Side-chain requirements for a minibinder against a bacterial acyltransferase

The target is a bacterial acyltransferase, or possibly one domain of it, with the sequence: MNNKVYLAYIISYMPVNFLRIFLYKFLLNYKISWSSRIGMFTVITVDEATIIDSNIGKFNRFSGPYTLEIGEGSTIGDKNDFVCGEWVLRFKDDGYLRSCKLGKNTKVTNSHFIDVVGGFQLDDNSWIGGRQSQFWTHGPNAFDRAISIGKDCYIASGVKFAPGTLIGNSNIVGLGSIVTKKFNVENSLIVGNPAKVIKENYNWQKLYLNSHKDSTANQALD

Its binding site spans loops, strands and a helical segment, and mixes aromatic and aliphatic side chains with glycines and basic residues. The starting binder has 89 residues: DDLDRFEEFELDNAGIEMMIYDDPDTGSTRVQVGYSPSPDAELTMFEFDADEYTLEEIEQIFLENTGNEAVARELTERVEAALAEAAAQ

In silico complex, binder last:
Amino acid sequence: MNNKVYLAYIISYMPVNFLRIFLYKFLLNYKISWSSRIGMFTVITVDEATIIDSNIGKFNRFSGPYTLEIGEGSTIGDKNDFVCGEWVLRFKDDGYLRSCKLGKNTKVTNSHFIDVVGGFQLDDNSWIGGRQSQFWTHGPNAFDRAISIGKDCYIASGVKFAPGTLIGNSNIVGLGSIVTKKFNVENSLIVGNPAKVIKENYNWQKLYLNSHKDSTANQALD
Amino acid sequence: DDLDRFEEFELDNAGIEMMIYDDPDTGSTRVQVGYSPSPDAELTMFEFDADEYTLEEIEQIFLENTGNEAVARELTERVEAALAEAAAQ
Repeated sequence: MNNKVYLAYIISYMPVNFLRIFLYKFLLNYKISWSSRIGMFTVITVDEATIIDSNIGKFNRFSGPYTLEIGEGSTIGDKNDFVCGEWVLRFKDDGYLRSCKLGKNTKVTNSHFIDVVGGFQLDDNSWIGGRQSQFWTHGPNAFDRAISIGKDCYIASGVKFAPGTLIGNSNIVGLGSIVTKKFNVENSLIVGNPAKVIKENYNWQKLYLNSHKDSTANQALD
Repeated sequence: DDLDRFEEFELDNAGIEMMIYDDPDTGSTRVQVGYSPSPDAELTMFEFDADEYTLEEIEQIFLENTGNEAVARELTERVEAALAEAAAQ
């Protein structure tokens, strides 16, 4: 275990956000805006990090030999893994991009697994919503590896992406879908195992409804 | 489109994600739900064709898959509202 890993774990236990950001910036040389928040027990051990005005929750893991970029205004919840295995350094394969790029105003909720060995990109205003989605950017005989998700997309719970897959702009990928190809379409509903386009000219943003209720509060309101 | 719903909500500590859409390939109204009883719980996913069931049967499906009467009732009300809006067309 190298000194970077030891330092990152120590930093993660600091009880004050300012102190965590200060230590990541000056001990690990990361480019993190002072306006950002990085929750306790979130560990960052990447090669390079740029994090701009973003809110990152608790128990996240950004680990391995890769470049991390998180654009302005993004939110990452809790218990997400963004990982690149050290084994990749034994190979001189150009297709191991070792990168994770989140655009502006992106959202990643909770408990997602994101393999960034082959490169992962989530463009502006896109959400990895729900829970327990998996994104795989490497595997046996996978030479087209990167995953690219365009702007203004929503990825629902329990989705799985194979290496080399792509989602164009303004799409929604429905619950439990298995994405195994490039979807160069826009404004579509993409669902299934294997995923396919079910509807076109589909505006998920107009349909999206988010709310919070307490069972007793519901009774009190009526 | 009039029937289609994409809803994410919390009830108490439970997180719910629901999609309703008319499937043009099958002609059925598809309901898909992702349910977690708490922030740390594993995701349960289930789906069915609403056309095959009464609202009472739909509530039973929700109850059997979630084990939570309040969540089952809330989901059933949202399905009922979606179906009612579509019928009003």

Residues numbered above 89 belong to the target, and all replacements are made in the binder. Initially, the binder's first strand lies against target Y154 and Y208, its second runs past S157, L175 and I198, and its loops reach R131, K196 and K199. All structures and binding effects described here come from calculation, not experiment. Each mutant is made from and compared with the current lead, which at first is the starting design.

1. F6L+E8I is predicted to improve binding. L6 keeps the phenylalanine's contacts with target Y154, I172, W204 and Y208, giving up L207. I8 forfeits the glutamate's hydrogen bonds to Y154 and Y208, but rests against both rings and W127, while its backbone bonds to H212. This aromatic patch appears to suit aliphatic side chains, and the mutant becomes the current lead.

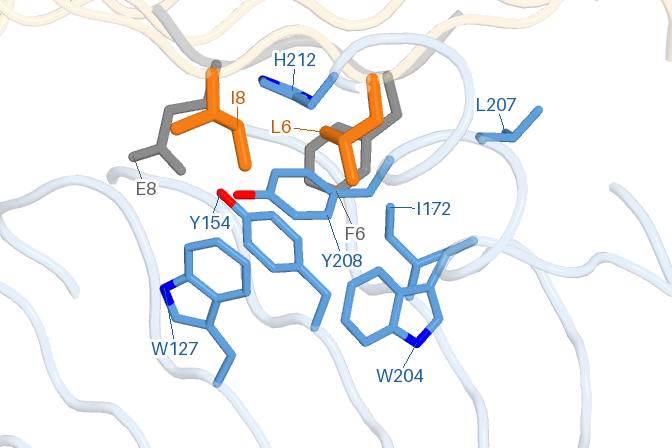
F6L+E8I, with old side chains in gray, new ones in orange and target residues, including W127, Y154 and Y208, in blue. Throughout, dashed lines are the polar contacts of just the one model drawn; the text follows the consensus of the predictions, so the two can differ.

2. L6I+M19R+P24K+E42Y gives a large predicted loss. No reliable binding arrangement emerges, so the new contacts are unknown. M19 lies against target I172, G174 and L175 in the current lead, and burying a charge there may be costly, although the other replacements could contribute.

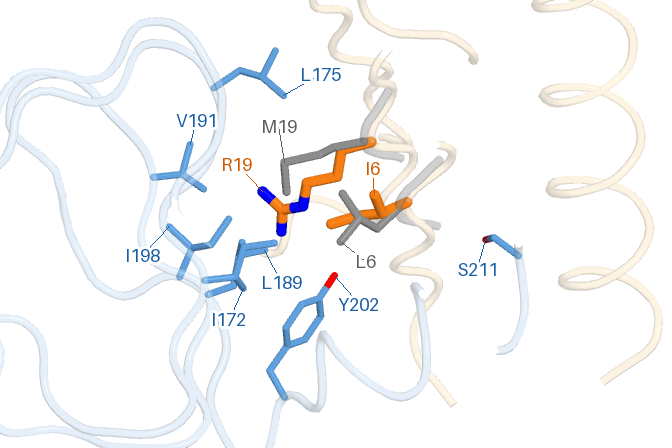
L6I+M19R superimposed on the earlier pose, near target I172, L175 and L189.

3. E7D+M45L leaves predicted binding essentially unchanged. D7 forms a hydrogen bond to target S211, which the glutamate only grazes, and L45 exchanges the methionine's contacts with G158 and G176 for one with L175. These conservative replacements seem tolerated together, but neither is kept.

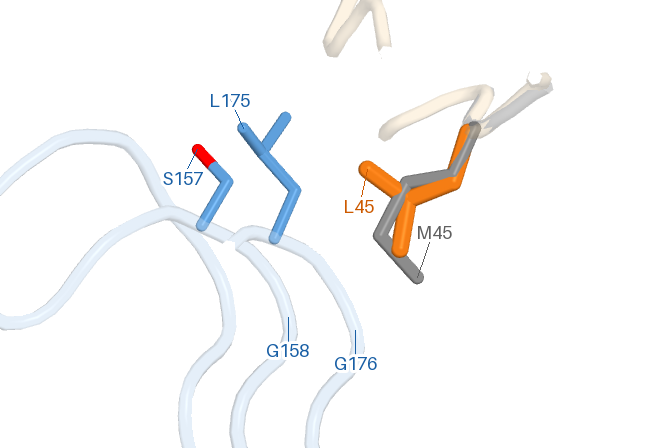
M45L beside target S157, G158, L175 and G176.

4. E7D+E17Q is strongly disfavored by the calculation. D7 again bonds to target S211. Q17 preserves the hydrogen bonds to Y154 and S157 but loses close packing with Y154 and A156, while binder L6 and P39 lose contacts with Y208 and R131, respectively. Since E7D is tolerated in mutant 3, suspicion falls on E17Q: a neutral amide may accept these hydrogen bonds less well than a carboxylate.

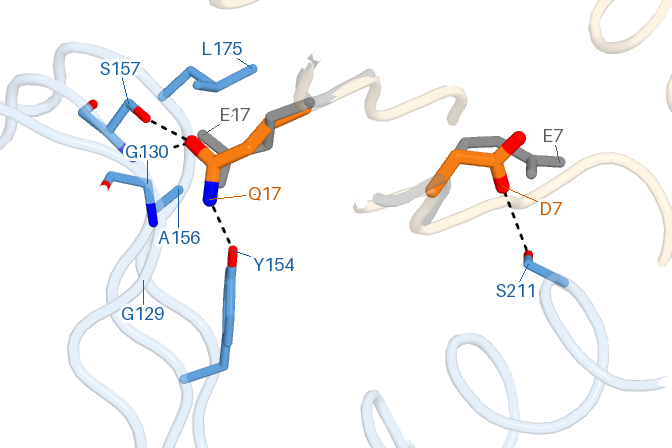
E7D+E17Q with target Y154, A156, S157 and S211.

5. D1L+E7K+D25T+A41D is predicted to impair binding severely. The salt bridges from binder D1 to target K199 and from D25 to K196 disappear, and K7 finds no stable partner. The backbone of D41 bonds to Q132, but the binder shifts, and L6 and I8 lose contacts with Y154 and H212, respectively. Removing acids that face lysines plausibly contributes.

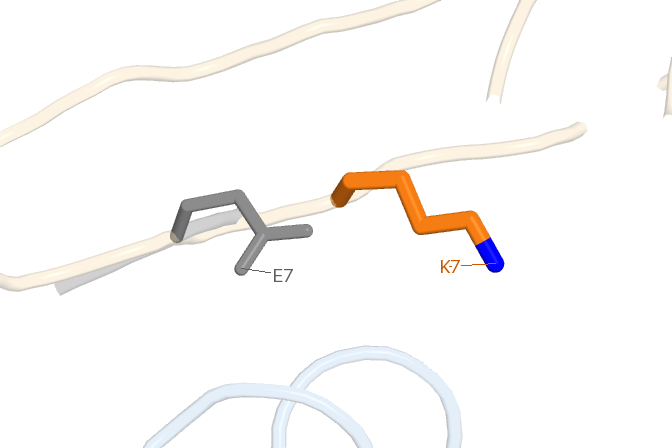
E7K, with the old binder superimposed on the new pose and no target residue near enough to draw.

6. D4A+E17W+Y21A+M45A produces a large predicted loss, and the binder cannot be placed with confidence. The alanines remove side chains that engage target K199 and Y202 (D4), L189 and I198 (Y21), and G158 and G176 (M45). Tryptophan, meanwhile, cannot reproduce the hydrogen bonding of E17. Any of these could be responsible.

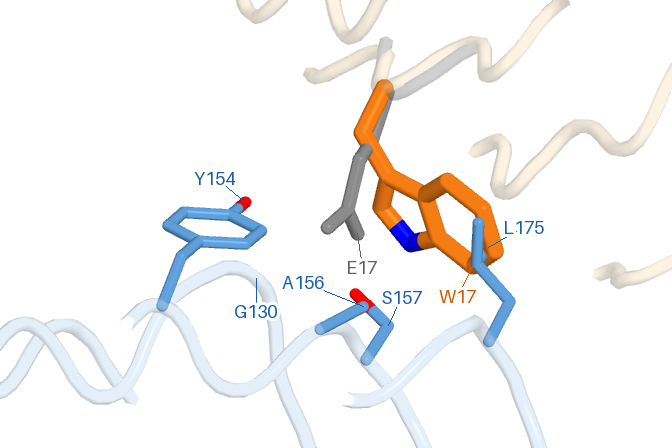
E17W overlaid on the earlier pose, among target Y154, S157 and L175.

7. E17Q+D25Q is predicted to impair binding greatly. Q17 retains only a hydrogen bond to target S157, and Q25 brushes I198 instead of pairing with K196. This second loss involving E17Q strengthens the case for a carboxylate at position 17, though the broken salt bridge may matter too.

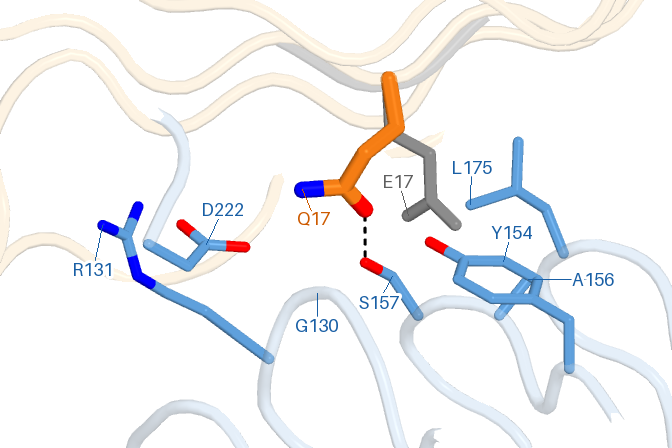
E17Q with target Y154, A156, S157 and L175.

8. L11A+G15E+M19L+D25E yields a predicted gain. E15 forms a salt bridge with target R131, where glycine has no steady contact, and E25 maintains the bridge to K196. L19 sits more loosely than methionine against I172, G174 and L175, and position 11 stays out of contact. Binder Q32 also gains a hydrogen bond to the L175 backbone. The new charge pair is an attractive explanation, but it is not tested alone. All four replacements pass into the current lead.

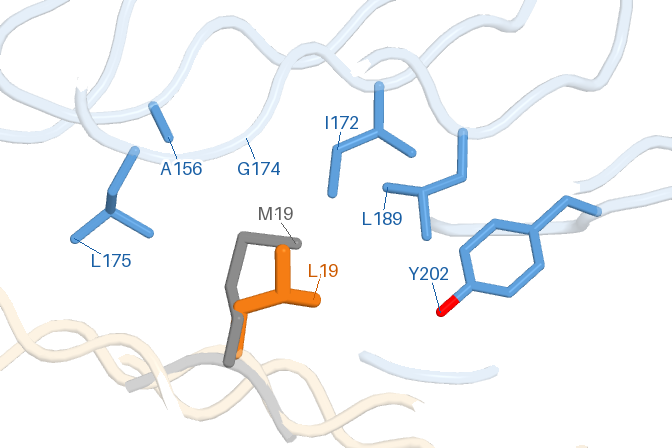
M19L amid target I172, G174, L175, L189 and Y202.

9. The calculation strongly disfavors E15F+E25D+Q32S+M45E. F15 lies against target G130 and R131 without the salt bridge, and the short S32 loses the bond to the L175 backbone. E45 only skims the glycine-rich surface that methionine covers, which may accommodate a charge poorly. D25 still pairs with K196, making it the least likely cause.

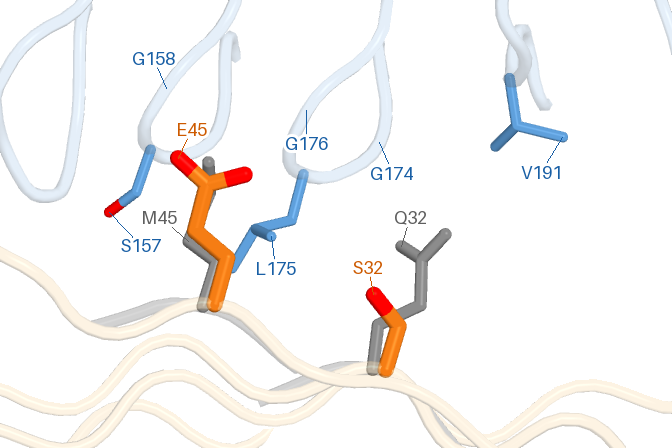
Q32S+M45E near target S157, G158, L175 and G176.

10. R5A+E7D is about neutral in the calculation. Position 5 has only marginal contact with target S211 as either residue, and D7 turns a packing contact with that serine into a hydrogen bond. As in mutant 3, this bond brings no evident benefit, and the current lead stands.

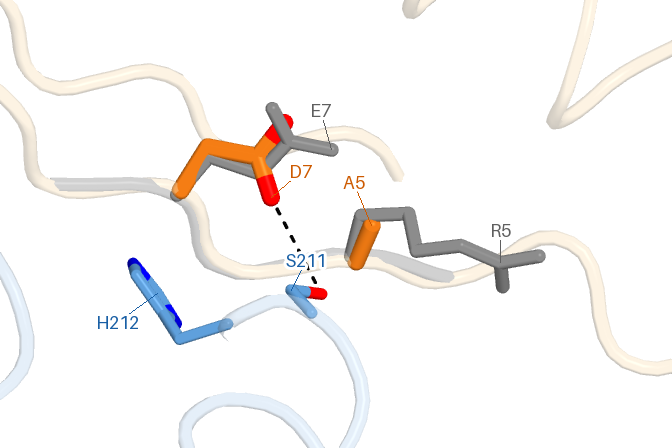
R5A+E7D beside target S211 and H212.

11. R5H+G34M brings a large predicted loss. H5 remains peripheral, whereas M34 presses against target S157. Binder E17 loses its packing with that serine, and L43 its backbone bond to Q132. Because position 5 accepts alanine in mutant 10, crowding by the new methionine seems the likelier cause.

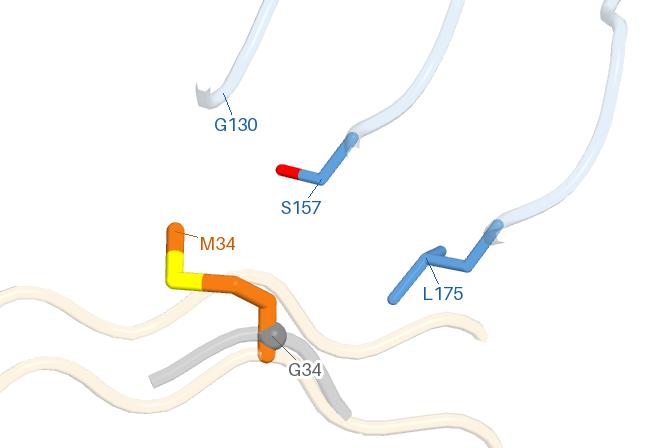
G34M with target G130, S157 and L175.

12. R5F+P24N is predicted to impair binding sharply. F5 hardly reaches the target, and N24 largely gives up the proline's contacts with I198 and K199. Binder D1, D4 and L6 also lose interactions with K199, Y202 and I172, respectively. The rigid proline may help seat this end of the binder, although an effect of F5 cannot be excluded.

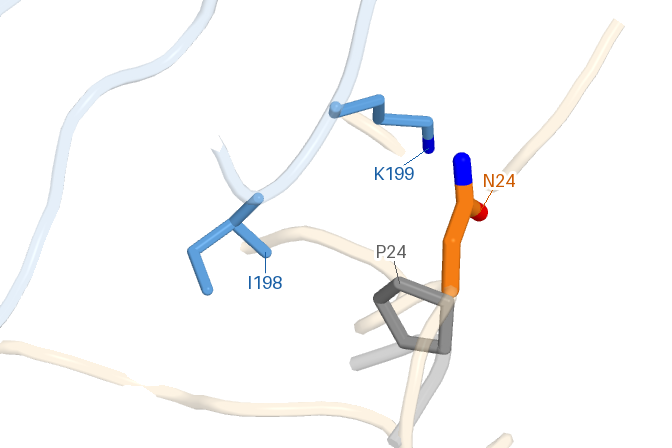
P24N next to target I198 and K199.

13. I8K+L43V is disfavored by the calculation. K8 still lies along target W127, Y154 and Y208 and adds a hydrogen bond to Y154, but the backbone bond to H212 is gone. The shorter V43 keeps R131 and Q132 while losing S157. The cost may lie in partly burying a charge, in reduced loop packing, or in both.

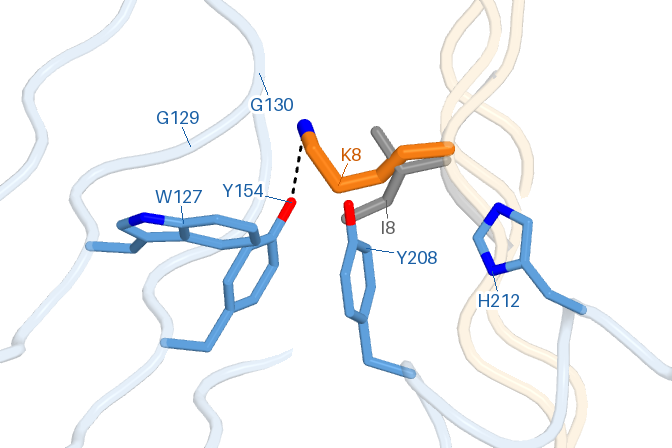
I8K among target W127, Y154, Y208 and H212.

14. E17M+L19N+E25P+M45N leads to a large predicted loss, with no dependable model of the complex. The replacements remove the carboxylates that engage target Y154, S157 and K196, and put polar amides where nonpolar side chains face I172, L175 and the loop glycines. Their individual effects cannot be separated.

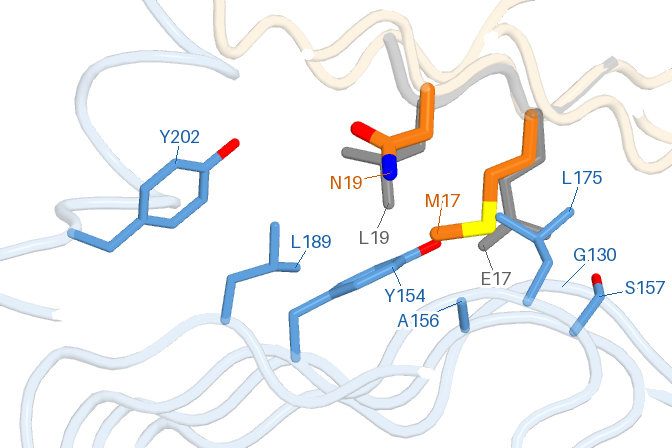
E17M+L19N placed on the earlier pose, with target Y154, S157, L175 and L189.

15. L6R+E15D+E17L+E42D is heavily disfavored by the calculation, which again fails to settle on a pose. Arginine brings charge to a position enclosed by target Y154, I172, W204 and Y208, while leucine cannot make the hydrogen bonds of E17. Both are plausible mismatches, and the shorter D15 might also reach R131 less easily.

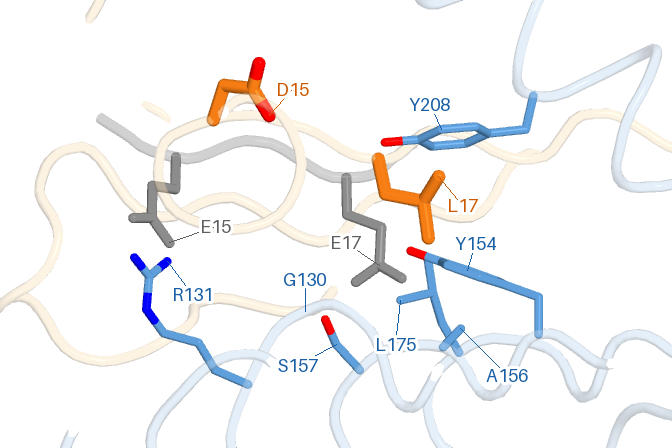
E15D+E17L near target R131, Y154 and S157.

16. I20A+P24R is predicted to impair binding. Position 20 stays at the fringe of target Y202, but R24 makes no lasting contact where proline meets I198 and K199. As in mutant 12, binder D1 loses its bridge to K199 and D4 its hydrogen bond to Y202, consistent with a positioning role for the proline.

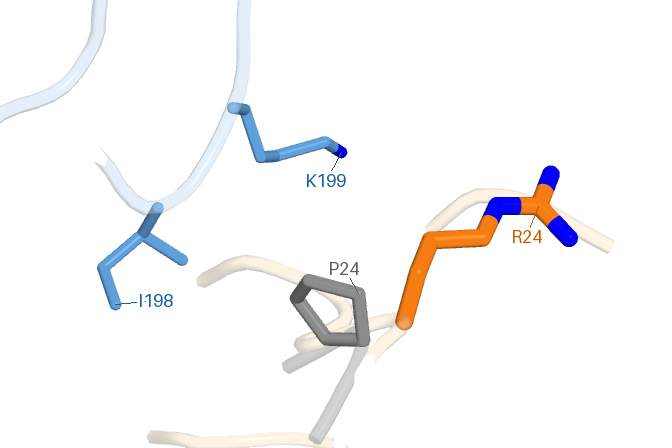
P24R with target I198 and K199.

17. E7V+L19I results in a predicted loss. V7 has less contact with target S211 than glutamate does. I19 fits more closely against L175, yet binder D4, L6 and Q32 lose interactions with Y202, Y154 and L175, respectively. Branching near the backbone may disturb the fit, but the contacts do not identify the responsible replacement.

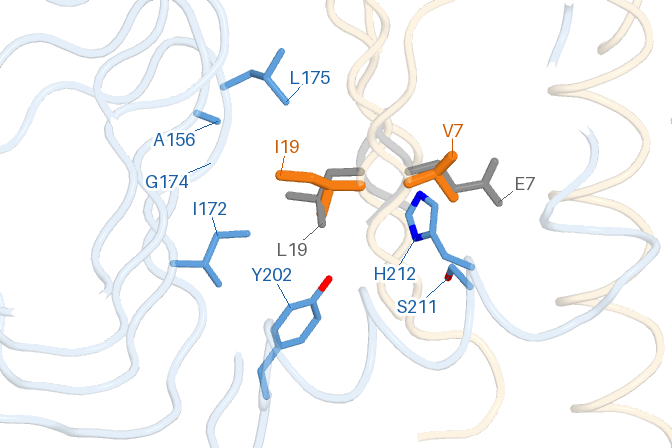
E7V+L19I with target I172, L175, Y202 and S211.

The best design overall is mutant 8, which carries F6L+E8I+L11A+G15E+M19L+D25E and is predicted to bind better than the starting design, with a confidently modelled interface. Its sequence is: DDLDRLEIFEADNAEIEMLIYDDPETGSTRVQVGYSPSPDAELTMFEFDADEYTLEEIEQIFLENTGNEAVARELTERVEAALAEAAAQ

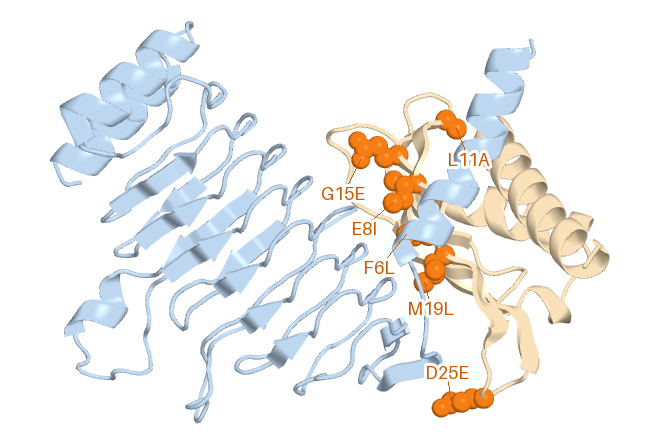
The final complex, with the target in pale blue, the binder in pale orange and side chains that differ from the start as orange spheres.

The predictions favor a nonpolar center bordered by acids, though the evidence for each position comes from combined replacements. Binder L6 and I8 supply aliphatic side chains to the aromatic patch around target Y154 and Y208. L19 and Y21 cover the surface from I172 to I198, L43 meets the R131 loop, and methionine, or apparently leucine, suits position 45. Among polar residues, the calculation favors glutamate at 17 for hydrogen bonds to target Y154 and S157, with Q32 reaching the L175 backbone. Acids at binder positions 1 and 4, 15, 25 and 40 pair with target K199, R131, K196 and K79, respectively.

The same predictions argue against neutralizing E17, stripping the bordering acids, placing charges at positions 6, 8, 19 or 45, adding bulk at G34, or replacing P24. An added hydrogen bond does not by itself ensure a predicted gain, particularly when established contacts are lost alongside it.